# Substitutions at a nanobody interface with a head-tail joining protein

The target was a head-tail joining protein, possibly a single domain of it. The binding site lay mostly on its β-strands, with a few loop residues alongside.

Target sequence: MASRFARATARANRVFMDRLTDGTATYTPVSGPALLEVPYQLDLSHEVYDQDQVAMRVATILLPVERVPESRQGDTVALPDRTWRVQQVLEDDGQWRRVWVS

Starting nanobody (VHH): EVQLLESGGGEVQPGGSLRLSCAASGFTLGTVNMSWYRQAPGKQREWVSIIFNDGNTFYAESVKGRFTISRDNAKNTLYLQMSSLRAEDTAVYYCARMTIYLVRGKTKIINYWGQGTLVTVKP

Here is the predicted structure of the unmutated complex.
Amino acid sequence: MASRFARATARANRVFMDRLTDGTATYTPVSGPALLEVPYQLDLSHEVYDQDQVAMRVATILLPVERVPESRQGDTVALPDRTWRVQQVLEDDGQWRRVWVS
Amino acid sequence: EVQLLESGGGEVQPGGSLRLSCAASGFTLGTVNMSWYRQAPGKQREWVSIIFNDGNTFYAESVKGRFTISRDNAKNTLYLQMSSLRAEDTAVYYCARMTIYLVRGKTKIINYWGQGTLVTVKP
Repeated sequence: MASRFARATARANRVFMDRLTDGTATYTPVSGPALLEVPYQLDLSHEVYDQDQVAMRVATILLPVERVPESRQGDTVALPDRTWRVQQVLEDDGQWRRVWVS
Repeated sequence: EVQLLESGGGEVQPGGSLRLSCAASGFTLGTVNMSWYRQAPGKQREWVSIIFNDGNTFYAESVKGRFTISRDNAKNTLYLQMSSLRAEDTAVYYCARMTIYLVRGKTKIINYWGQGTLVTVKP
């Protein structure tokens, strides 16, 4: 039985998906069926840092873990204007996953 | 021992071209992610380009369309073809082996650096 905090977090994530995402995408794993109408947020200039604090600005897509349980190099994310390829998982907090795309 | 040795730097006129090389030893270059970085005088080092282990490439916006990263796995060598060079491209260029980990849901990036090669674009 989900805790009150877990239910509140899930509700907040749903509101974020409905109001703050850039639309829906088709996510296609390298092995398995395409996942349709996946909410996403594209960030073309996400900063990541190495050990020496040298920044890279990279294209990323934020995806809900509920809809995309796993992400692997070679998966694709088809957006309305282009298809992106997943290269690396950058962040995963159990609710949202950010992937570096090229 | 892992070693990266950059070469091919030099002076060039604006609009010109240079090809940088990075000879790798102590590891198989084609199985890892490799990057180019640069550091202009008085500036922080900045990322330029990456070639992933699967051969896909990505570029910093400032060099997109002018620079091309590539590799020759038989020679264990990484390349950066630079064209349409501008004064702001003047920098020491560094080759890097880039390892990306995910630790507790957060990215950790570790670069192993070469010694650098100087590119000067004359005014």

Numbering runs sequentially along each chain and follows no antibody scheme. The site included the target's V48 to A59, Q73, Q87 to D92, and W100 to S102. All structures and binding changes came from computer prediction, not laboratory measurement. Each variant was built on and compared with the baseline, the best design up to that point.

## 1. T57I

T57I, in CDR2, was predicted to bind more weakly than the starting design and was dropped. Threonine had only grazed target S102, and isoleucine found no lasting partner. Binder L102 also lost contact with target L90, but these small differences did not clearly explain the result.

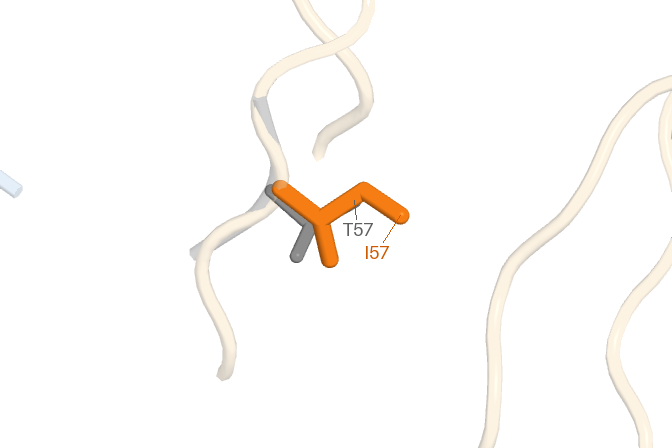
Close-up of T57I, with the old side chain gray and the new one orange; target residues, blue in close-ups, are too distant to appear here. The close-ups each come from a single predicted structure, whose polar contacts are dashed; some don't hold up in repeat predictions, and the text doesn't count them.

## 2. F52N

The CDR2 substitution F52N was predicted to be very harmful. Phenylalanine had rested against target Q87 and W100, whereas the asparagine variant could not be placed reliably on the target. A small polar amide probably could not replace the ring's broad nonpolar surface.

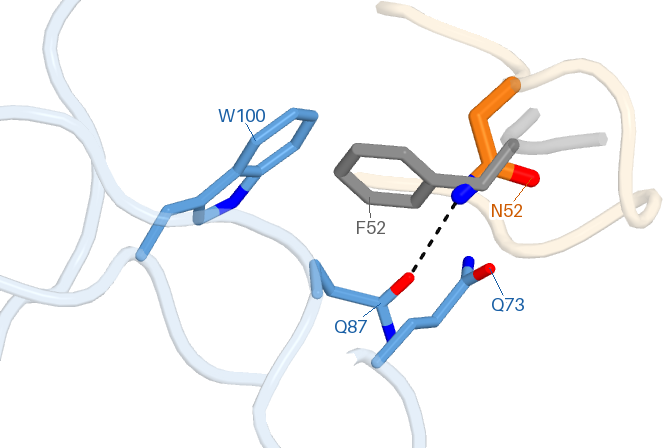
F52N with target Q73, Q87 and W100.

## 3. F52L/D54Y

With F52L/D54Y in CDR2, the nanobody was predicted to bind much more weakly. Binder F52 had lain against target Q87 and W100, while binder D54 touched and hydrogen-bonded to target Q73. No dependable complex emerged, and the effects of removing one ring and adding another could not be separated.

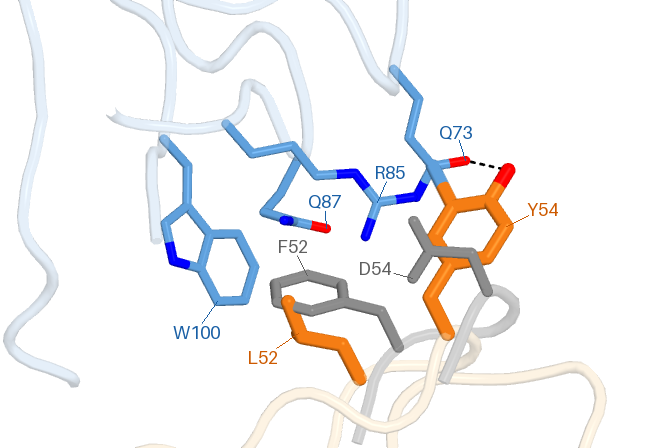
F52L/D54Y with target Q73, R85, Q87 and W100.

## 4. T107V

T107V, in CDR3, was predicted to bind much more tightly and became the baseline. Both residues pressed against target L90 and shared a main-chain hydrogen bond with it, although valine gave up threonine's additional bond to that backbone. Elsewhere, binder framework residue Y37 gained a hydrogen bond to target D50.

Valine has nearly the shape of threonine, with a methyl group in place of the hydroxyl. It plausibly offered the target's leucine a more hydrophobic neighbor without demanding extra room.

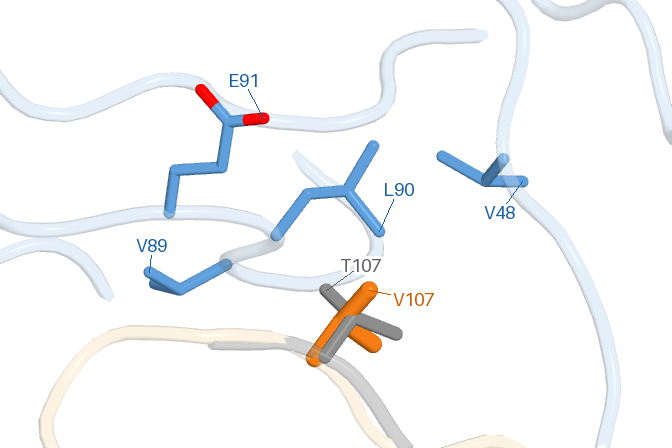
T107V with target V48, V89, L90 and E91.

## 5. F58A

F58A, in CDR2, was predicted to be harmless but offered no gain, so the baseline stood. The ring had covered target V58, A59 and S102, while alanine made no persistent contact. Either the ring contributed little, or new contacts elsewhere, such as binder M98 against target W100, compensated.

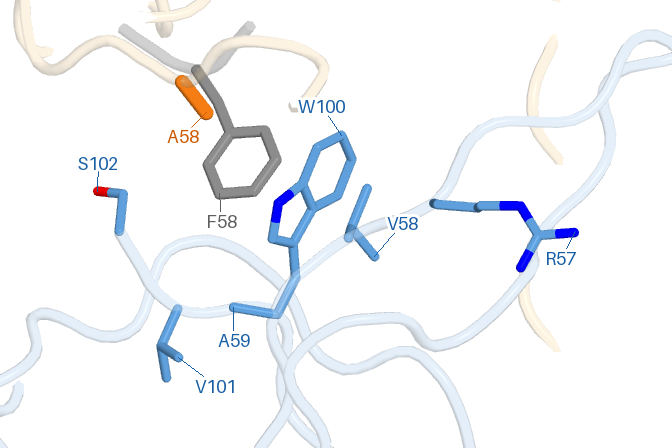
F58A with target V58, A59, W100 and S102.

## 6. I100P

Introducing I100P into CDR3 was predicted to be very harmful. Isoleucine had reached target Q88 and W100, but proline kept only Q88. Binder L102 also lost target L90, among other shifts, and a new salt bridge from binder K106 to target E91 did not rescue the variant. Proline restricts the backbone and may have distorted the loop.

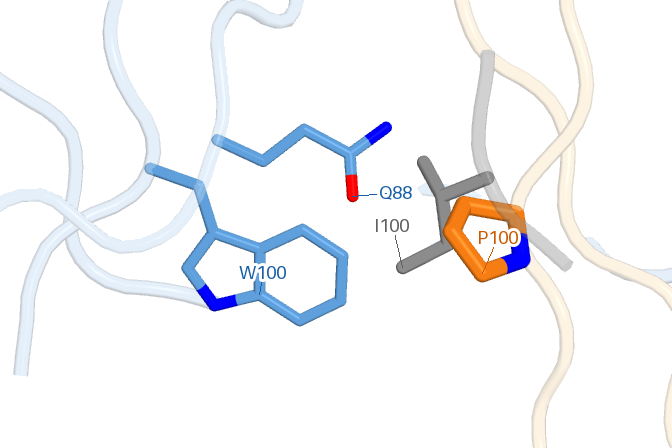
I100P with target Q88 and W100.

## 7. I50W/F52L

The CDR2 variant I50W/F52L was predicted to bind far more weakly. Both original side chains had leaned on target W100, and the variant had no trustworthy bound arrangement. Enlarging one while shrinking the other may have spoiled their joint fit, though this variant alone could not apportion the blame.

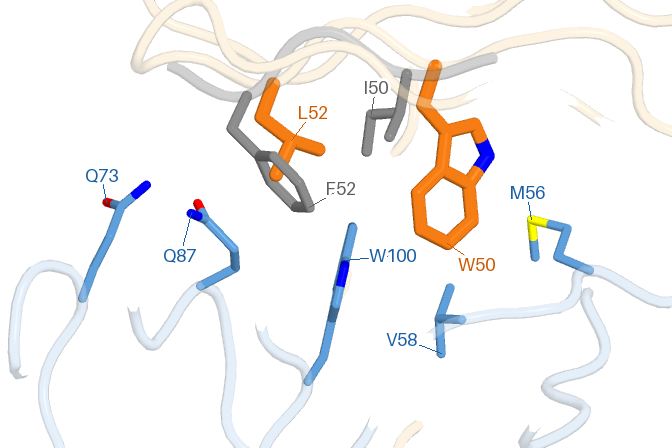
I50W/F52L with target M56, V58, Q73, Q87 and W100.

## 8. L102I

L102I, in CDR3, was predicted to bind much more weakly. Leucine had spanned target V89 and L90, whereas isoleucine met only L90, and the hydrogen bond from binder Y37 to target D50 disappeared. Because these side chains are isomers, shape was the likely issue: isoleucine branches closer to the backbone.

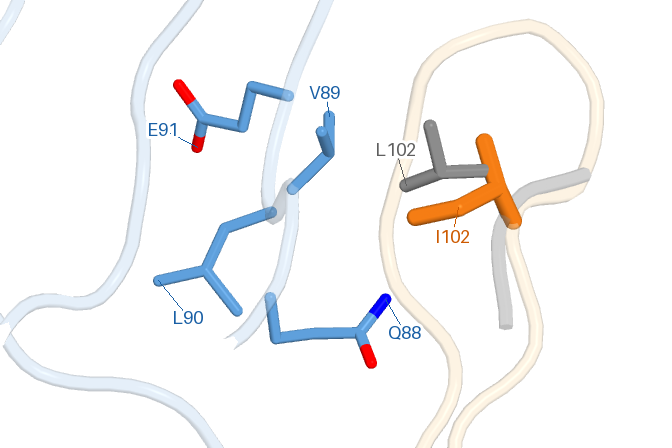
L102I with target Q88, V89, L90 and E91.

## 9. I110L

I110L, in CDR3, was predicted to leave binding about the same and was not kept. Either side chain sat against target Q51, and no other contact changed. This position apparently tolerated both branching patterns.

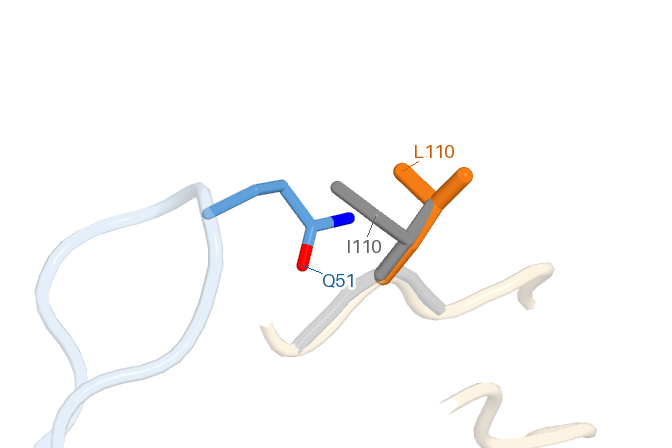
I110L with target Q51.

## 10. D54F

In CDR2, D54F was predicted to be severely harmful. Aspartate had touched target Q73, but with phenylalanine the nanobody's placement became uncertain. A bulky ring probably suited this polar neighborhood poorly, consistent with the earlier variant containing D54Y.

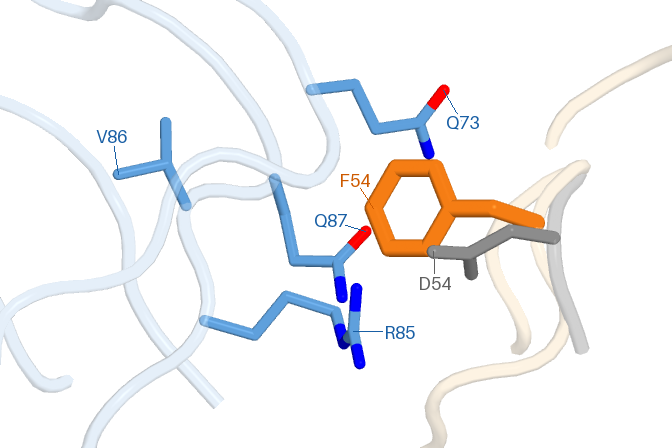
D54F, laid onto the earlier design's pose, with target Q73, R85, V86 and Q87.

## 11. F58I

The CDR2 variant F58I was predicted to bind about as tightly as the baseline, which was retained. Isoleucine kept the contact with target S102 and exchanged target V58 and A59 for W100. Together with F58A, this suggested that a residue can touch several partners and still be dispensable.

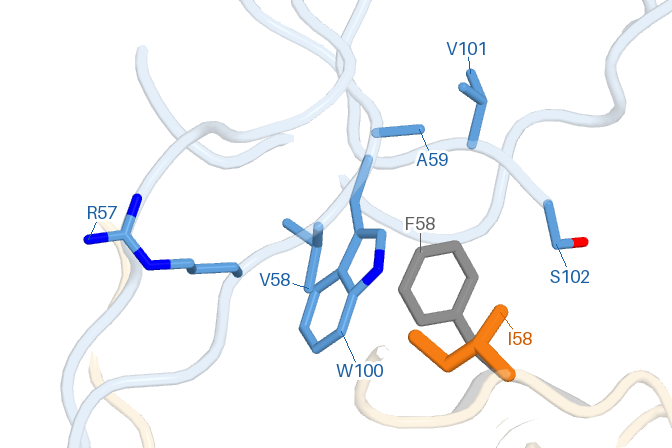
F58I with target V58, A59, W100 and S102.

## 12. I50V/F52V

Combined in CDR2, I50V/F52V was predicted to be very harmful. The original pair had both contacted target W100, with binder F52 also reaching target Q87. The variant yielded no reliable complex. Two valines may have been too short to cover this patch, but neither was tested alone.

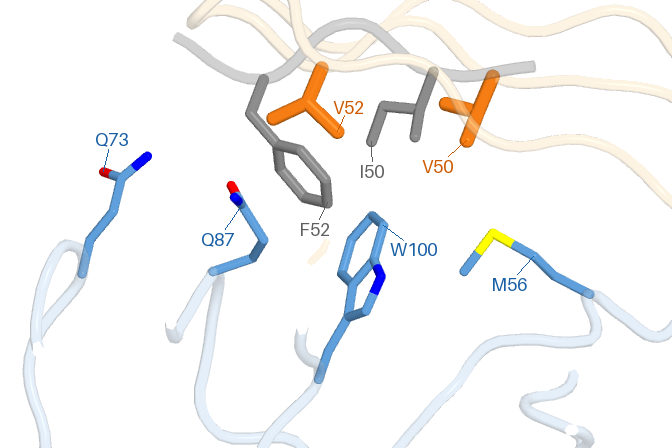
I50V/F52V with target M56, Q73, Q87 and W100.

## 13. I50W

On its own, I50W was predicted to bind much more weakly. Tryptophan preserved this CDR2 position's contact with target W100 and added target M56. However, binder F58 left target V58 and A59, and binder I100 lost target W100. The large ring seemingly made room by displacing its neighbors.

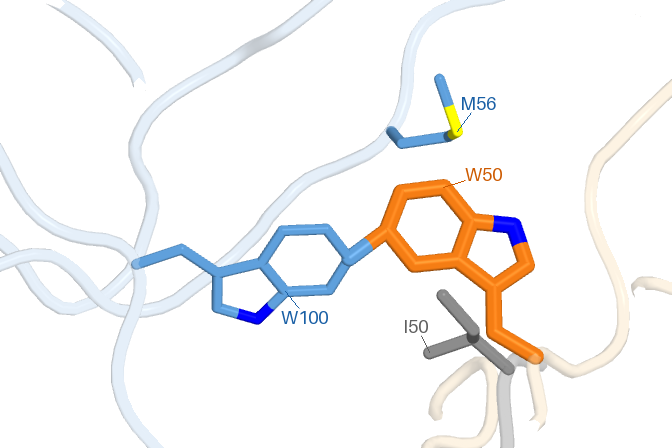
I50W with target M56 and W100.

## 14. I50M

I50M was predicted to be harmful, though less so than I50W. Methionine touched target W100 as isoleucine had, yet binder F58 and I100 lost the same partners as in the tryptophan variant. Compact, branched isoleucine appeared to support the surrounding interface better than either longer residue.

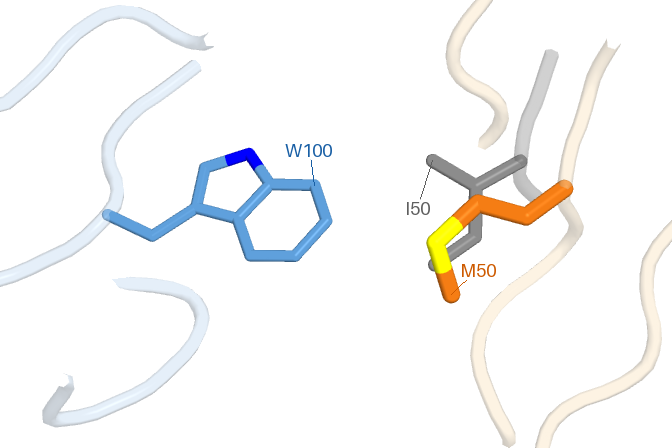
I50M with target W100.

## 15. L102Q

With L102Q in CDR3, the nanobody was predicted to bind more weakly. Glutamine held on to target V89 but lost L90, the reverse of isoleucine. Its amide was probably a poorer match for these nonpolar residues, and only leucine had reached both.

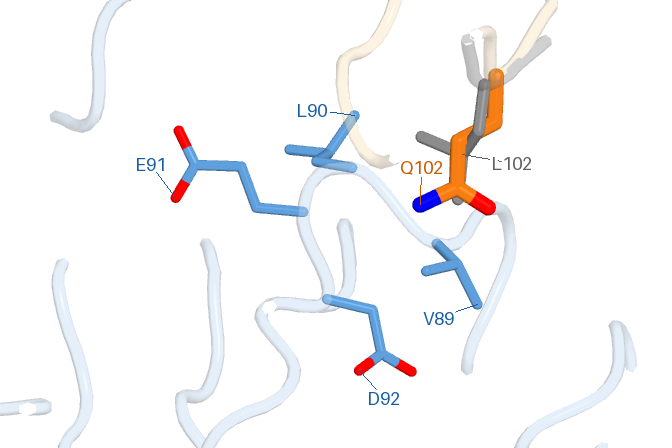
L102Q with target V89, L90, E91 and D92.

## 16. V107W

The CDR3 substitution V107W was predicted to be very harmful. Tryptophan retained valine's interactions with target L90, reached target V48, Q88 and W100, and hydrogen-bonded to the backbone of target V89. Meanwhile, binder N53 and D54 lost target Q73, and binder Y37 lost its bond to target D50. The added bulk probably shifted the nanobody, gaining local contacts at the expense of distant ones.

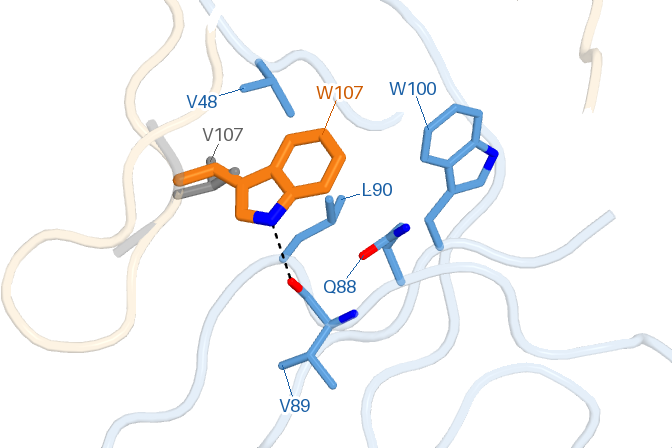
V107W with target V48, Q88, V89, L90 and W100.

## 17. D54N/N56G

D54N/N56G, in CDR2, was predicted to bind more tightly and became the baseline. Binder N54 stayed against target Q73 and added a hydrogen bond to target Q87. Binder N56 had only brushed target R85, Q87 and S102, and glycine remained faintly in touch with Q87. Elsewhere, binder W47 gained target V58, while binder I100 and I109 lost target W100 and V48, respectively.

Unlike aspartate, the asparagine side chain can donate hydrogen bonds, and glycine may have eased the loop's turn. Neither substitution was isolated, so the credit belonged to the pair.

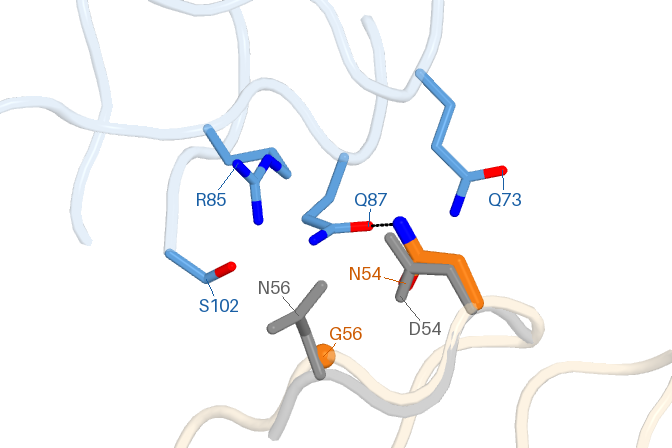
D54N/N56G with target Q73, R85, Q87 and S102.

## The resulting design

The best design overall carried D54N/N56G/T107V. It was predicted to bind much more tightly than the starting nanobody, and its interface was modelled with confidence.

Final sequence: EVQLLESGGGEVQPGGSLRLSCAASGFTLGTVNMSWYRQAPGKQREWVSIIFNNGGTFYAESVKGRFTISRDNAKNTLYLQMSSLRAEDTAVYYCARMTIYLVRGKVKIINYWGQGTLVTVKP

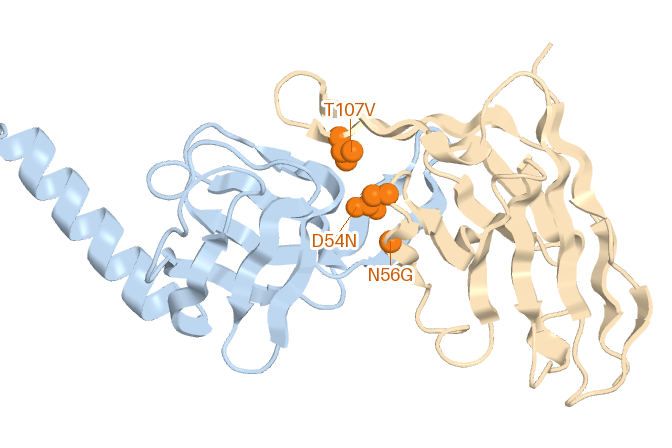
The whole final complex, with the target pale blue, the binder pale orange and the side chains that differ from the start as orange spheres.

## What this target wants from a binder

The predictions favored closely fitted hydrophobic side chains on two patches. Around target Q87, Q88 and W100, they favored isoleucine at binder positions 50 and 100 and phenylalanine at 52. Along target V89 and L90, they favored leucine at binder position 102 and the small, nonpolar valine at 107. Main-chain hydrogen bonds tied binder G105, V107 and I109 to target D92, L90 and Q51, respectively.

Near target Q73 and Q87, the preferred combination was a neutral amide at binder position 54 with glycine at 56. Binder positions 58 and 110 tolerated the replacements tried.

In the binder, the predictions argued against large rings at 50, 54 or 107, methionine at 50, shrinking F52, isoleucine at 57, proline at 100, and isoleucine or glutamine at 102. They favored side chains that fitted the available space over bulkier ones that simply touched more of the target.